Engineer: A lone arginine sits among the acidic and hydrophobic side chains of this site on the target, an acyl carrier protein from Paenibacillus. The binder is a nanobody.

Target sequence: MEIDERIKPCITGIFRHRIEVDEQTNLLKVGVDSINFIRIVVALEEEFDIEIMDAAVKLDNFTSLPRIRSLIAGYLEQRGAGNE

Starting nanobody: QVQLVESGGGSVQAGGSLRLSCAASGYSDRIKLGGWFRQAPGKEREGVAALLERSSFTYYADSVKGRFTVSLDNAKNTVYLQMNSLKPEDTALYYCAAQVRTSGKKYGRETDFYWGQGTQVTVSA

Backbone model:
């Protein structure tokens, strides 16, 4: 819940129009593409103070809220444990 | 304080080539992510190409793959877009955009992401 509230603006902020993002939203259908998803990456890195691994910077990881949450959660967990 | 200045736009016949340049100034760090976007009259702005500096990975819209090449000259902090085999549908205002890490992380998602003013590319049939 708390992490989702921080993730959602990173997604919605790249669009000039309002979109709703929930567990079911297919981001490809709302306009995320092979270029603009990188803006989501930039926003997430800034919001969470992380550097997403280059291998993970691919469109497939940014097509839904659950996928983004899973990716971000891994980085936050590794701050106090091992690598993700 | 960061400024992005595009150049290299102009008019060209279909099948021709242009090279766009985007020079970054007014900052103390280098470009981390460089990209090009375009907007044709009556259309939404769309992503064209991007380059992630740390890996030199490049990303392209399907409509320009094989024709456009994005690159970065680290010594000049300049992002390039080589556009070959131009088509009338490539006609648009082209914007450079870049992420530069210049300060802390406490600001929003647009804190270190900057846009140029745009350069016009016109491709005649």
């Amino acid at each position: 819940m708390e992490i989702d509230e921080r993730i959602k603006p990173c997604i919605t902020g790249i669009f000039r129009h309002r979109i709703e993002v929930d567990e079911q939203t297919n981001l490809l259908k709302v306009g995320v593409d092979s270029i603009n998803f990188i803006r989501i990456v930039v926003a997430l890195e800034e919001e969470f103070d992380i550097e997403i691994m280059d291998a993970a910077v691919k469109l497939d990881n940014f097509t839904s809220l659950p996928r983004i949450r899973s990716l971000i959660a891994g980085y936050l967990e590794q701050r106090g444990a091992g690598n993700e | 304080q960061v400024q992005l200045v595009e150049s290299g736009g102009g008019s060209v016949q279909a099948g021709g080539s242009l090279r766009l340049s985007c020079a970054a100034s007014g900052y103390s760090d280098r470009i981390k992510l460089g990209g090009w976007f375009r907007q044709a009259p009556g259309k939404e702005r769309e992503g064209v190409a991007a380059l992630l500096e740390r890996s030199s990975f490049t990303y392209y819209a399907d409509s320009v793959k094989g024709r456009f090449t994005v690159s970065l000259d680290n010594a000049k902090n300049t992002v390039y877009l080589q556009m070959n085999s131009l088509k009338p549908e490539d006609t648009a205002l082209y914007y450079c955009a870049a992420q530069v890490r210049t300060s802390g992380k406490k600001y929003g998602r647009e804190t270190d992401f900057y846009w140029g003013q745009g350069t016009q590319v016109t491709v005649s049939a």

Analyst: The structures and binding outcomes here all come from computation, and none is measured. Residues are numbered sequentially along each chain, not by an antibody scheme.

Engineer: What does R54A/R109M do? The binder's Arg54, in CDR2, forms salt bridges with target Glu45, Glu51 and Asp54 and hydrogen-bonds to the Ile52 backbone. Arg109, in CDR3, grazes target Gly13.

Analyst: The mutant is predicted to be harmful, so the starting sequence remains the working design. No reliable pose emerges, but alanine cannot supply arginine's charge or reach, which probably matters beside that acidic cluster.

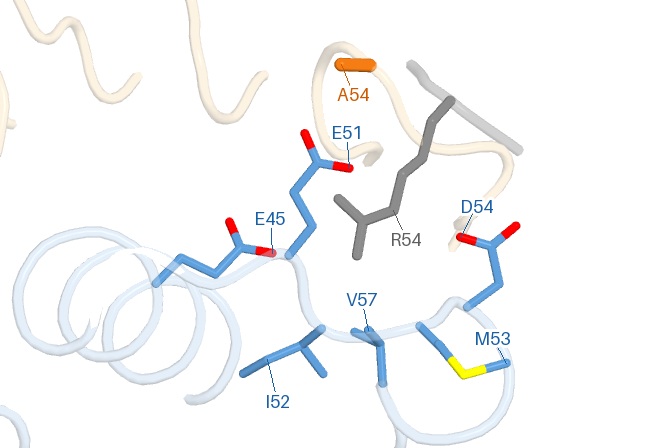
R54A near target Glu45, Glu51 and Asp54, with the old side chain gray, the new one orange and target residues blue. Here and below, any dashes link polar atoms that lie close in one sampled model; a bond that most other predictions lack is treated as absent in the text.

Engineer: And R54K/G104V/D112N? Arg54 has those same salt bridges, while CDR3's Gly104 and Asp112 make no lasting contact.

Analyst: It underperforms in silico, and its placement is uncertain. Lysine keeps the charge but lacks arginine's flat, branched set of hydrogen-bond donors. Charge alone may be insufficient, though the other swaps could contribute.

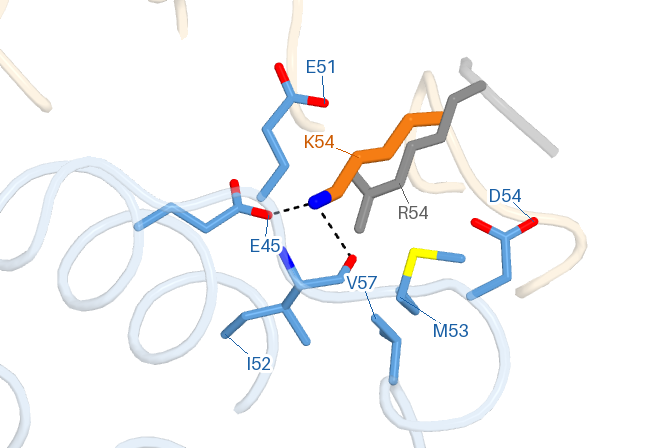
R54K beside target Glu45, Glu51, Ile52 and Asp54.

Engineer: How about S55N/G108A/T111L? Ser55 in CDR2 brushes target Asp54. In CDR3, Gly108 brushes target Glu46 and Thr111 has no steady partner.

Analyst: This comes out ahead in the prediction and becomes the working design. The pose shifts: Asn55 hydrogen-bonds to target Asp54, Ala108 rests on Ala43 and Glu46, and Leu111 on Val42 and Glu46. Binder Tyr59 also reaches target Ile35. Added nonpolar surface against the helix plausibly helps, but the swaps share the credit.

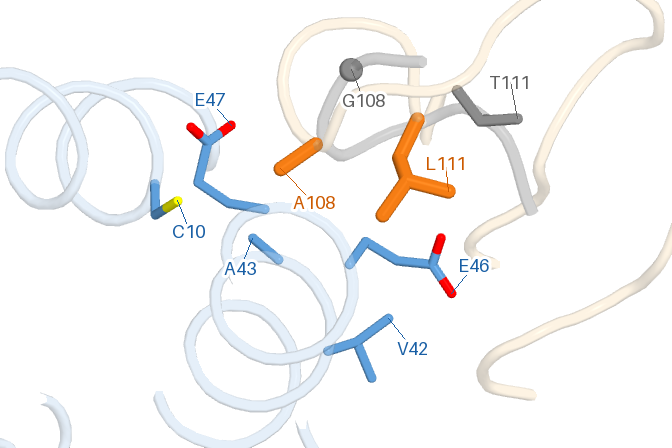
G108A/T111L with target Val42, Ala43, Glu46 and Glu47.

Engineer: What of R54K/R109S/L111P? Arg54 engages the acidic cluster, Arg109 skims target Pro9, and Leu111 lies against target Val42 and Glu46.

Analyst: It is computed to be strongly unfavorable, with no dependable pose. Besides lysine's possible shortcomings, proline could distort CDR3 and remove leucine's packing.

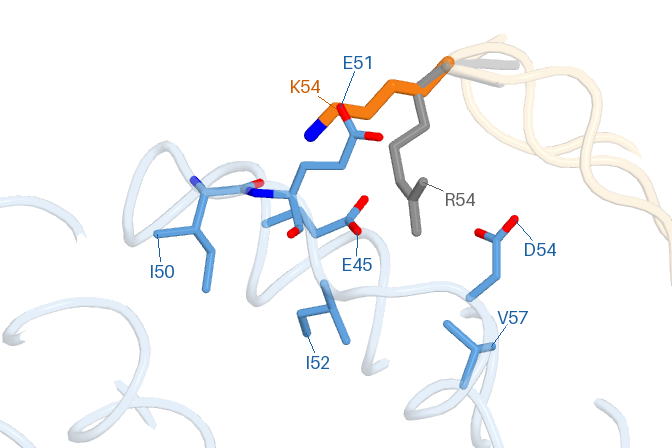
R54K laid onto the earlier design's pose, near target Glu45, Glu51 and Asp54.

Engineer: Suppose the swaps are R54I/R109Q, replacing the same arginines at the acidic cluster and near target Pro9.

Analyst: That falls far behind in the prediction, and the complex is unresolved. Isoleucine would offer the carboxylates neither charge nor side-chain hydrogen bonds, a likelier cause than losing Arg109's faint contact.

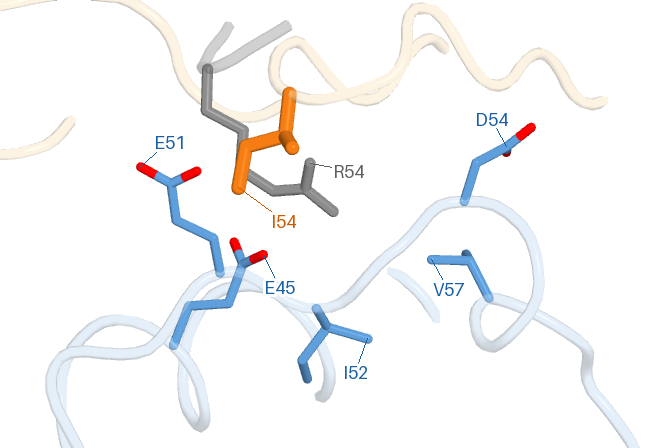
R54I facing target Glu45, Glu51 and Asp54.

Engineer: What happens with Q99V/F113L in CDR3? Both original residues lean on the site's arginine, target Arg39, and Gln99 also meets target Val42.

Analyst: The pair is predicted to be harmful. Without a trustworthy pose, I can only infer that smaller side chains cover Arg39 less well.

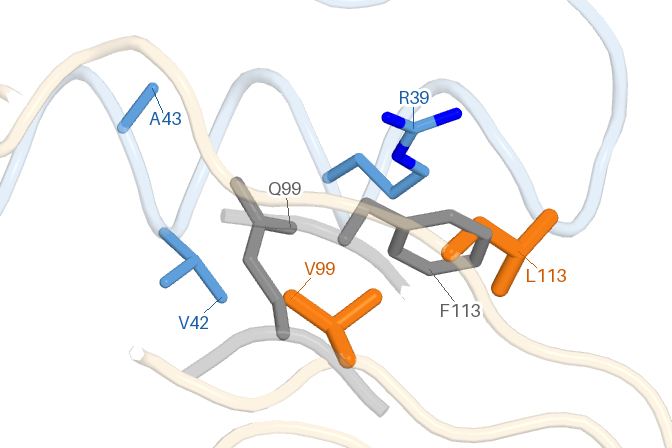
Q99V/F113L with target Arg39, Val42 and Ala43.

Engineer: And Y59R/L111F/F113I? Tyr59 in CDR2 contacts target Ile35 and Ile38, Leu111 contacts Val42 and Glu46, and Phe113 contacts Arg39.

Analyst: It underperforms by a wide margin in silico and has no convincing placement. A charge beside the isoleucines may be costly, and the other swaps reshape side chains that already fit. Their effects cannot be separated.

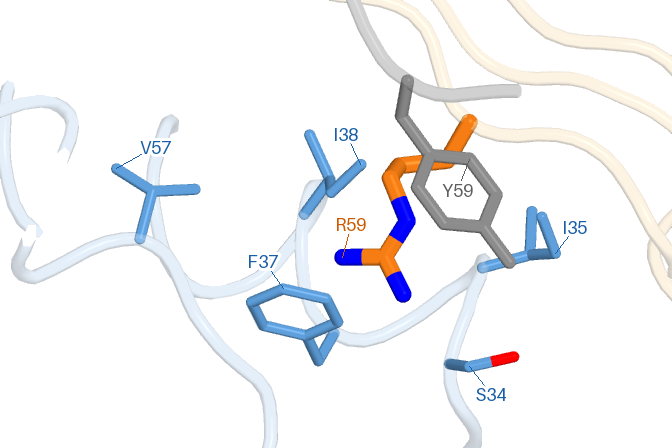
Y59R near target Ile35, Ile38 and Val57.

Engineer: How does R101K/Y107G fare? In CDR3, Arg101 forms a salt bridge with target Glu46, and Tyr107 just reaches target Glu47.

Analyst: It is computed to be favorable, and both swaps join the working design. Lys101 keeps the salt bridge and also packs against Glu46, while Gly107 makes a backbone-to-backbone hydrogen bond with that residue. Glycine's flexibility may let the loop settle closer, consistent with binder Lys106 now resting on target Asp49.

Elsewhere, binder Tyr59 trades target Ile35 for Val57, which binder Phe57 releases. Binder Arg45 also approaches the like-charged target Arg16.

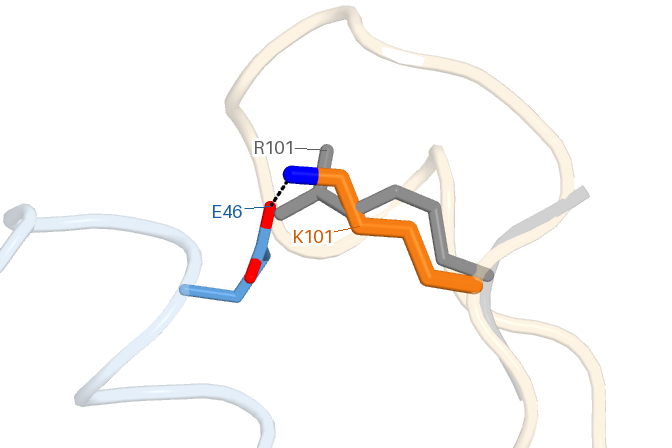
R101K beside target Glu46.

Engineer: Consider L33I/L111G/F113W. Leu33 in CDR1 covers target Ile38, Arg39 and Val42. Leu111 covers Val42, Ala43 and Glu46, and Phe113 sits on Arg39.

Analyst: This is predicted to be very harmful. Ile33 and Trp113 keep those partners, but Gly111 loses steady contact. The pose shifts, with binder Gln99 leaving target Val42 and binder Ala50 meeting target Ile35, among other changes. Lost leucine packing is the most plausible cause, though it is not isolated.

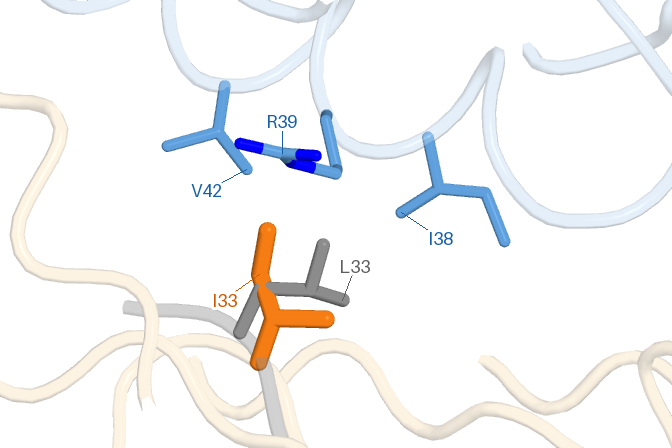
L33I against target Ile38, Arg39 and Val42.

Engineer: What about K32F/L33Y/G107R? Lys32 in CDR1 touches target Val42 and pairs with Glu46. Leu33 lies on Ile38, Arg39 and Val42, and Gly107 bonds to the Glu46 backbone.

Analyst: The prediction puts it far behind, without a credible pose. Phenylalanine cannot keep the salt bridge, tyrosine may crowd the helix, and arginine may disfavor the loop shape that glycine allows.

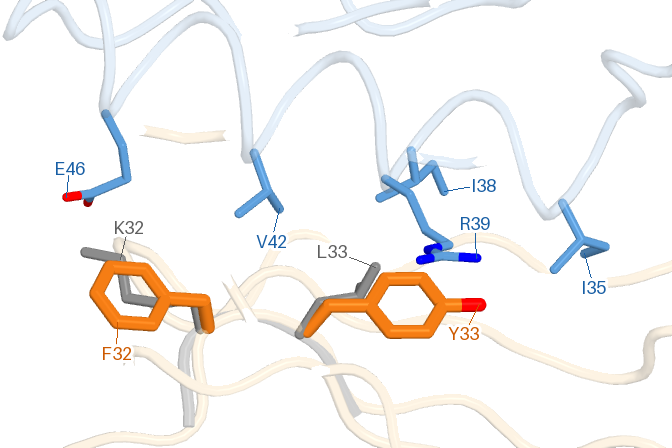
K32F/L33Y with target Ile38, Arg39, Val42 and Glu46.

Engineer: And Y59D/K106R/F113H? Tyr59 rests on target Ile38 and Val57, Lys106 forms a salt bridge with Asp49, and Phe113 covers Arg39.

Analyst: It is computed to be highly unfavorable, and its contacts are uncertain. Aspartate would bring negative charge to a hydrophobic spot on an acidic surface, which looks costly. The other swaps may add to that.

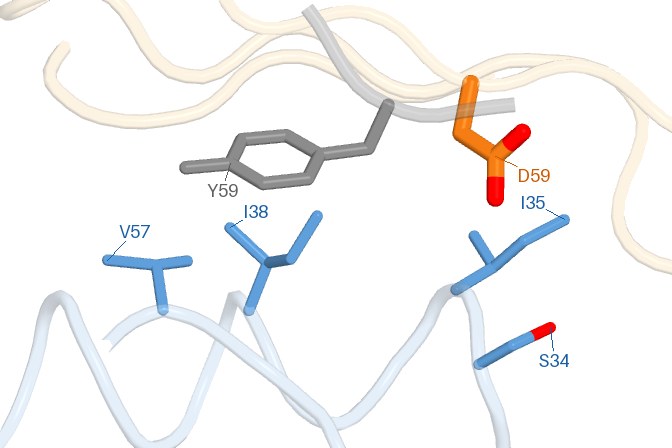
Y59D near target Ser34, Ile35, Ile38 and Val57.

Engineer: Where does R54F/G107H land? Arg54 serves the acidic cluster, and Gly107 has its backbone bond to target Glu46.

Analyst: Far behind in the prediction, with no settled pose. An aromatic ring cannot replace the salt bridges, and histidine may strain the loop. Every Arg54 replacement so far accompanies a loss, although always alongside other swaps.

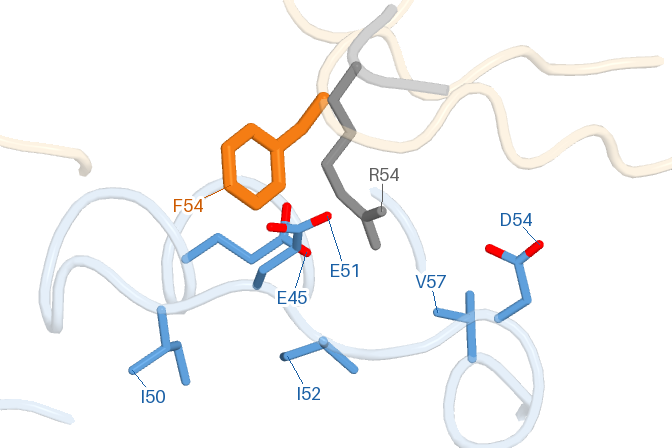
R54F among target Glu45, Glu51 and Asp54.

Engineer: What follows from D29F/G104R/R109A? Neither Asp29 in CDR1 nor Gly104 and Arg109 in CDR3 touches the target consistently.

Analyst: The mutant outperforms in silico and becomes the working design. The new residues make no steady contact either. The binder's framework Phe37 gains target Asn36, Leu33 loses target Val42, and binder Arg45 is no longer close to target Arg16. Reduced repulsion might help, but the contacts do not clearly explain the gain.

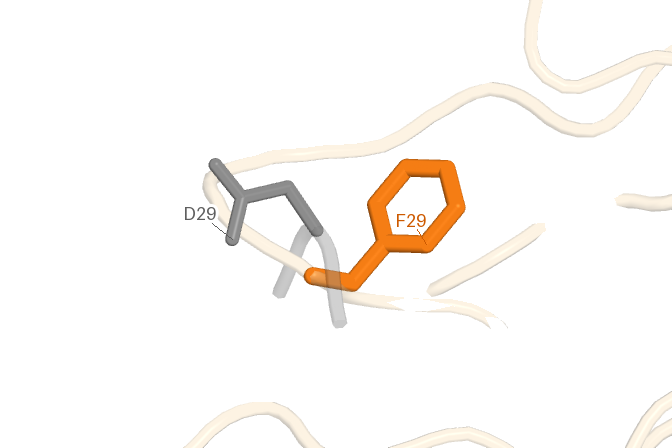
D29F, with no target residue near enough to draw.

Engineer: How about Q99L/T102D? Gln99 lies against target Arg39 and Val42, while Thr102 in CDR3 has no regular partner.

Analyst: It is predicted to be severely harmful. Leu99 keeps both contacts, yet binder Phe37, Tyr59 and Lys106 lose their packing on target Asn36, Val57 and Asp49, respectively. Glutamine's polar tip may matter, or the acidic target may repel Asp102.

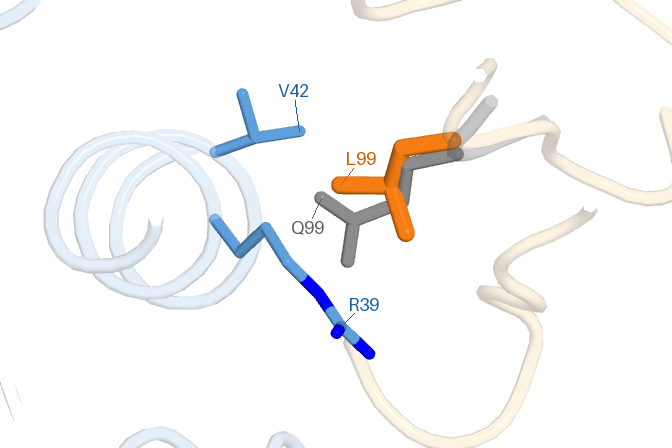
Q99L beside target Arg39 and Val42.

Engineer: And S28T/F113L? Ser28 in CDR1 has no stable contact, and Phe113 sits on target Arg39.

Analyst: It underperforms heavily in silico. Thr28 stays uninvolved and Leu113 still meets Arg39. Binder Leu33 and Leu52 gain packing, while Asn55 and Gln99 lose theirs on target Asp54 and Val42, respectively. A flat ring may suit arginine better than leucine does, but these changes hardly explain so large a drop.

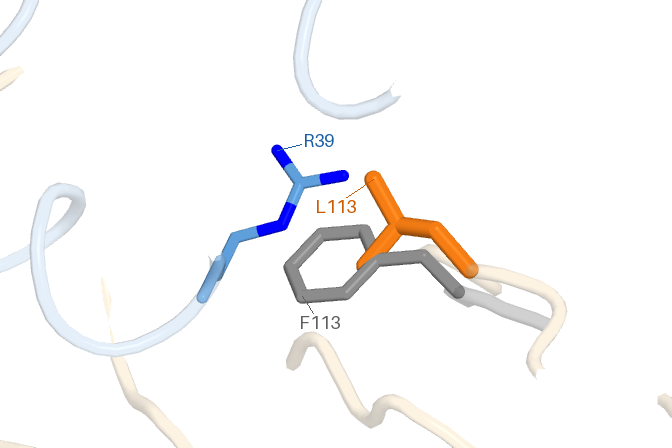
F113L against target Arg39.

Engineer: What does A50F/F113V give? Ala50 in CDR2 lightly touches target Ile35 and Ile38, and Phe113 has its Arg39 contact.

Analyst: The combination is computed to be very unfavorable. Phe50 packs against Ile35, but binder Phe37 loses target Ile35 and Asn36, and Tyr59 loses target Val57. Val113 scarcely reaches Arg39. The new ring seems to displace existing packing, while valine is probably too short.

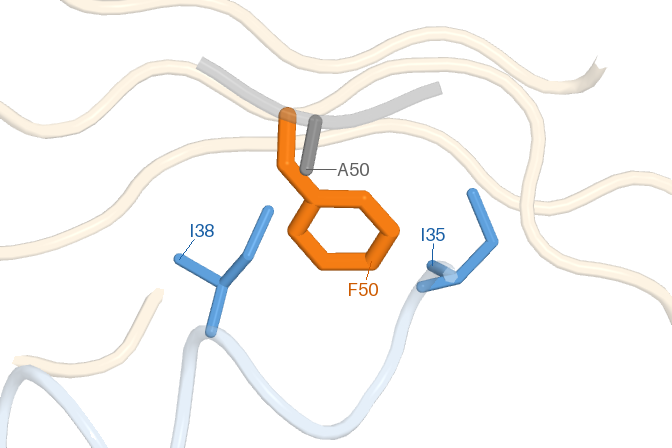
A50F with target Ile35 and Ile38.

Engineer: What about Q99E/K106Y/F113L? Gln99 contacts target Arg39 and Val42, Lys106 pairs with Asp49, and Phe113 rests on Arg39.

Analyst: It comes out behind in the prediction. Glu99 forms a salt bridge with Arg39 but gives up glutamine's packing. Tyr106 touches Asp49 without a salt bridge, and Leu113 only grazes Arg39. The new charge pair apparently does not repay those losses.

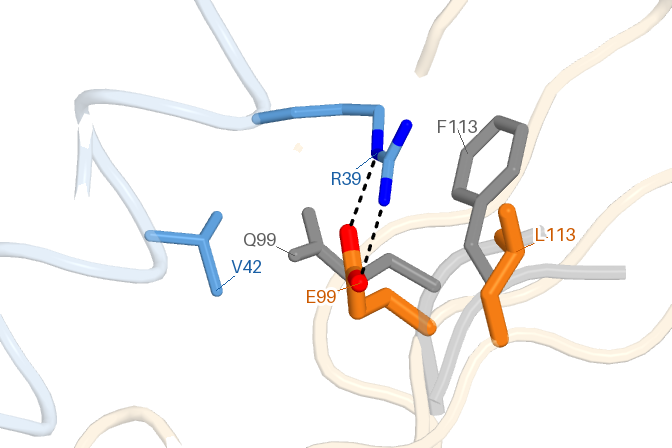
Q99E/F113L near target Arg39 and Val42.

Engineer: Which design is best overall?

Analyst: The working design carrying S55N/G108A/T111L, R101K/Y107G and D29F/G104R/R109A. It comes out far ahead of the start in the prediction, with moderate confidence in the modelled interface.

Final sequence: QVQLVESGGGSVQAGGSLRLSCAASGYSFRIKLGGWFRQAPGKEREGVAALLERNSFTYYADSVKGRFTVSLDNAKNTVYLQMNSLKPEDTALYYCAAQVKTSRKKGAAELDFYWGQGTQVTVSA

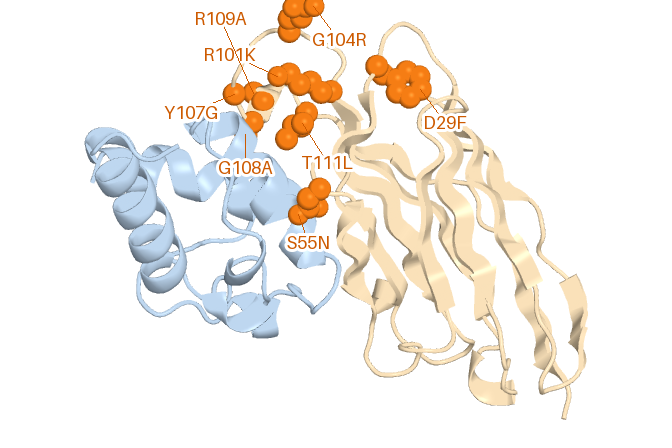
The whole final complex, with the target pale blue, the binder pale orange and side chains that differ from the start as orange spheres.

Engineer: What does this target want from a binder?

Analyst: The predictions favor positive and polar groups at its acidic residues. That means arginine at binder position 54 for target Glu45, Glu51 and Asp54, with Asn55 alongside, and lysines at 101 and 106 for target Glu46 and Asp49.

They also favor fitted packing along the target helix: binder Leu33 and Tyr59 at Ile38, Ala108 at Ala43, and Leu111 across Val42, Ala43 and Glu46, with Gly107 allowing a close backbone approach. Target Arg39 appears best served by the binder's aromatic Phe113 and neutral Gln99.

The predictions argue against replacing Arg54 or Phe113, putting charge at 59 or glycine or proline at 111, and adding bulk at 50 or 107. Because every mutant combines swaps, each of these preferences remains an inference.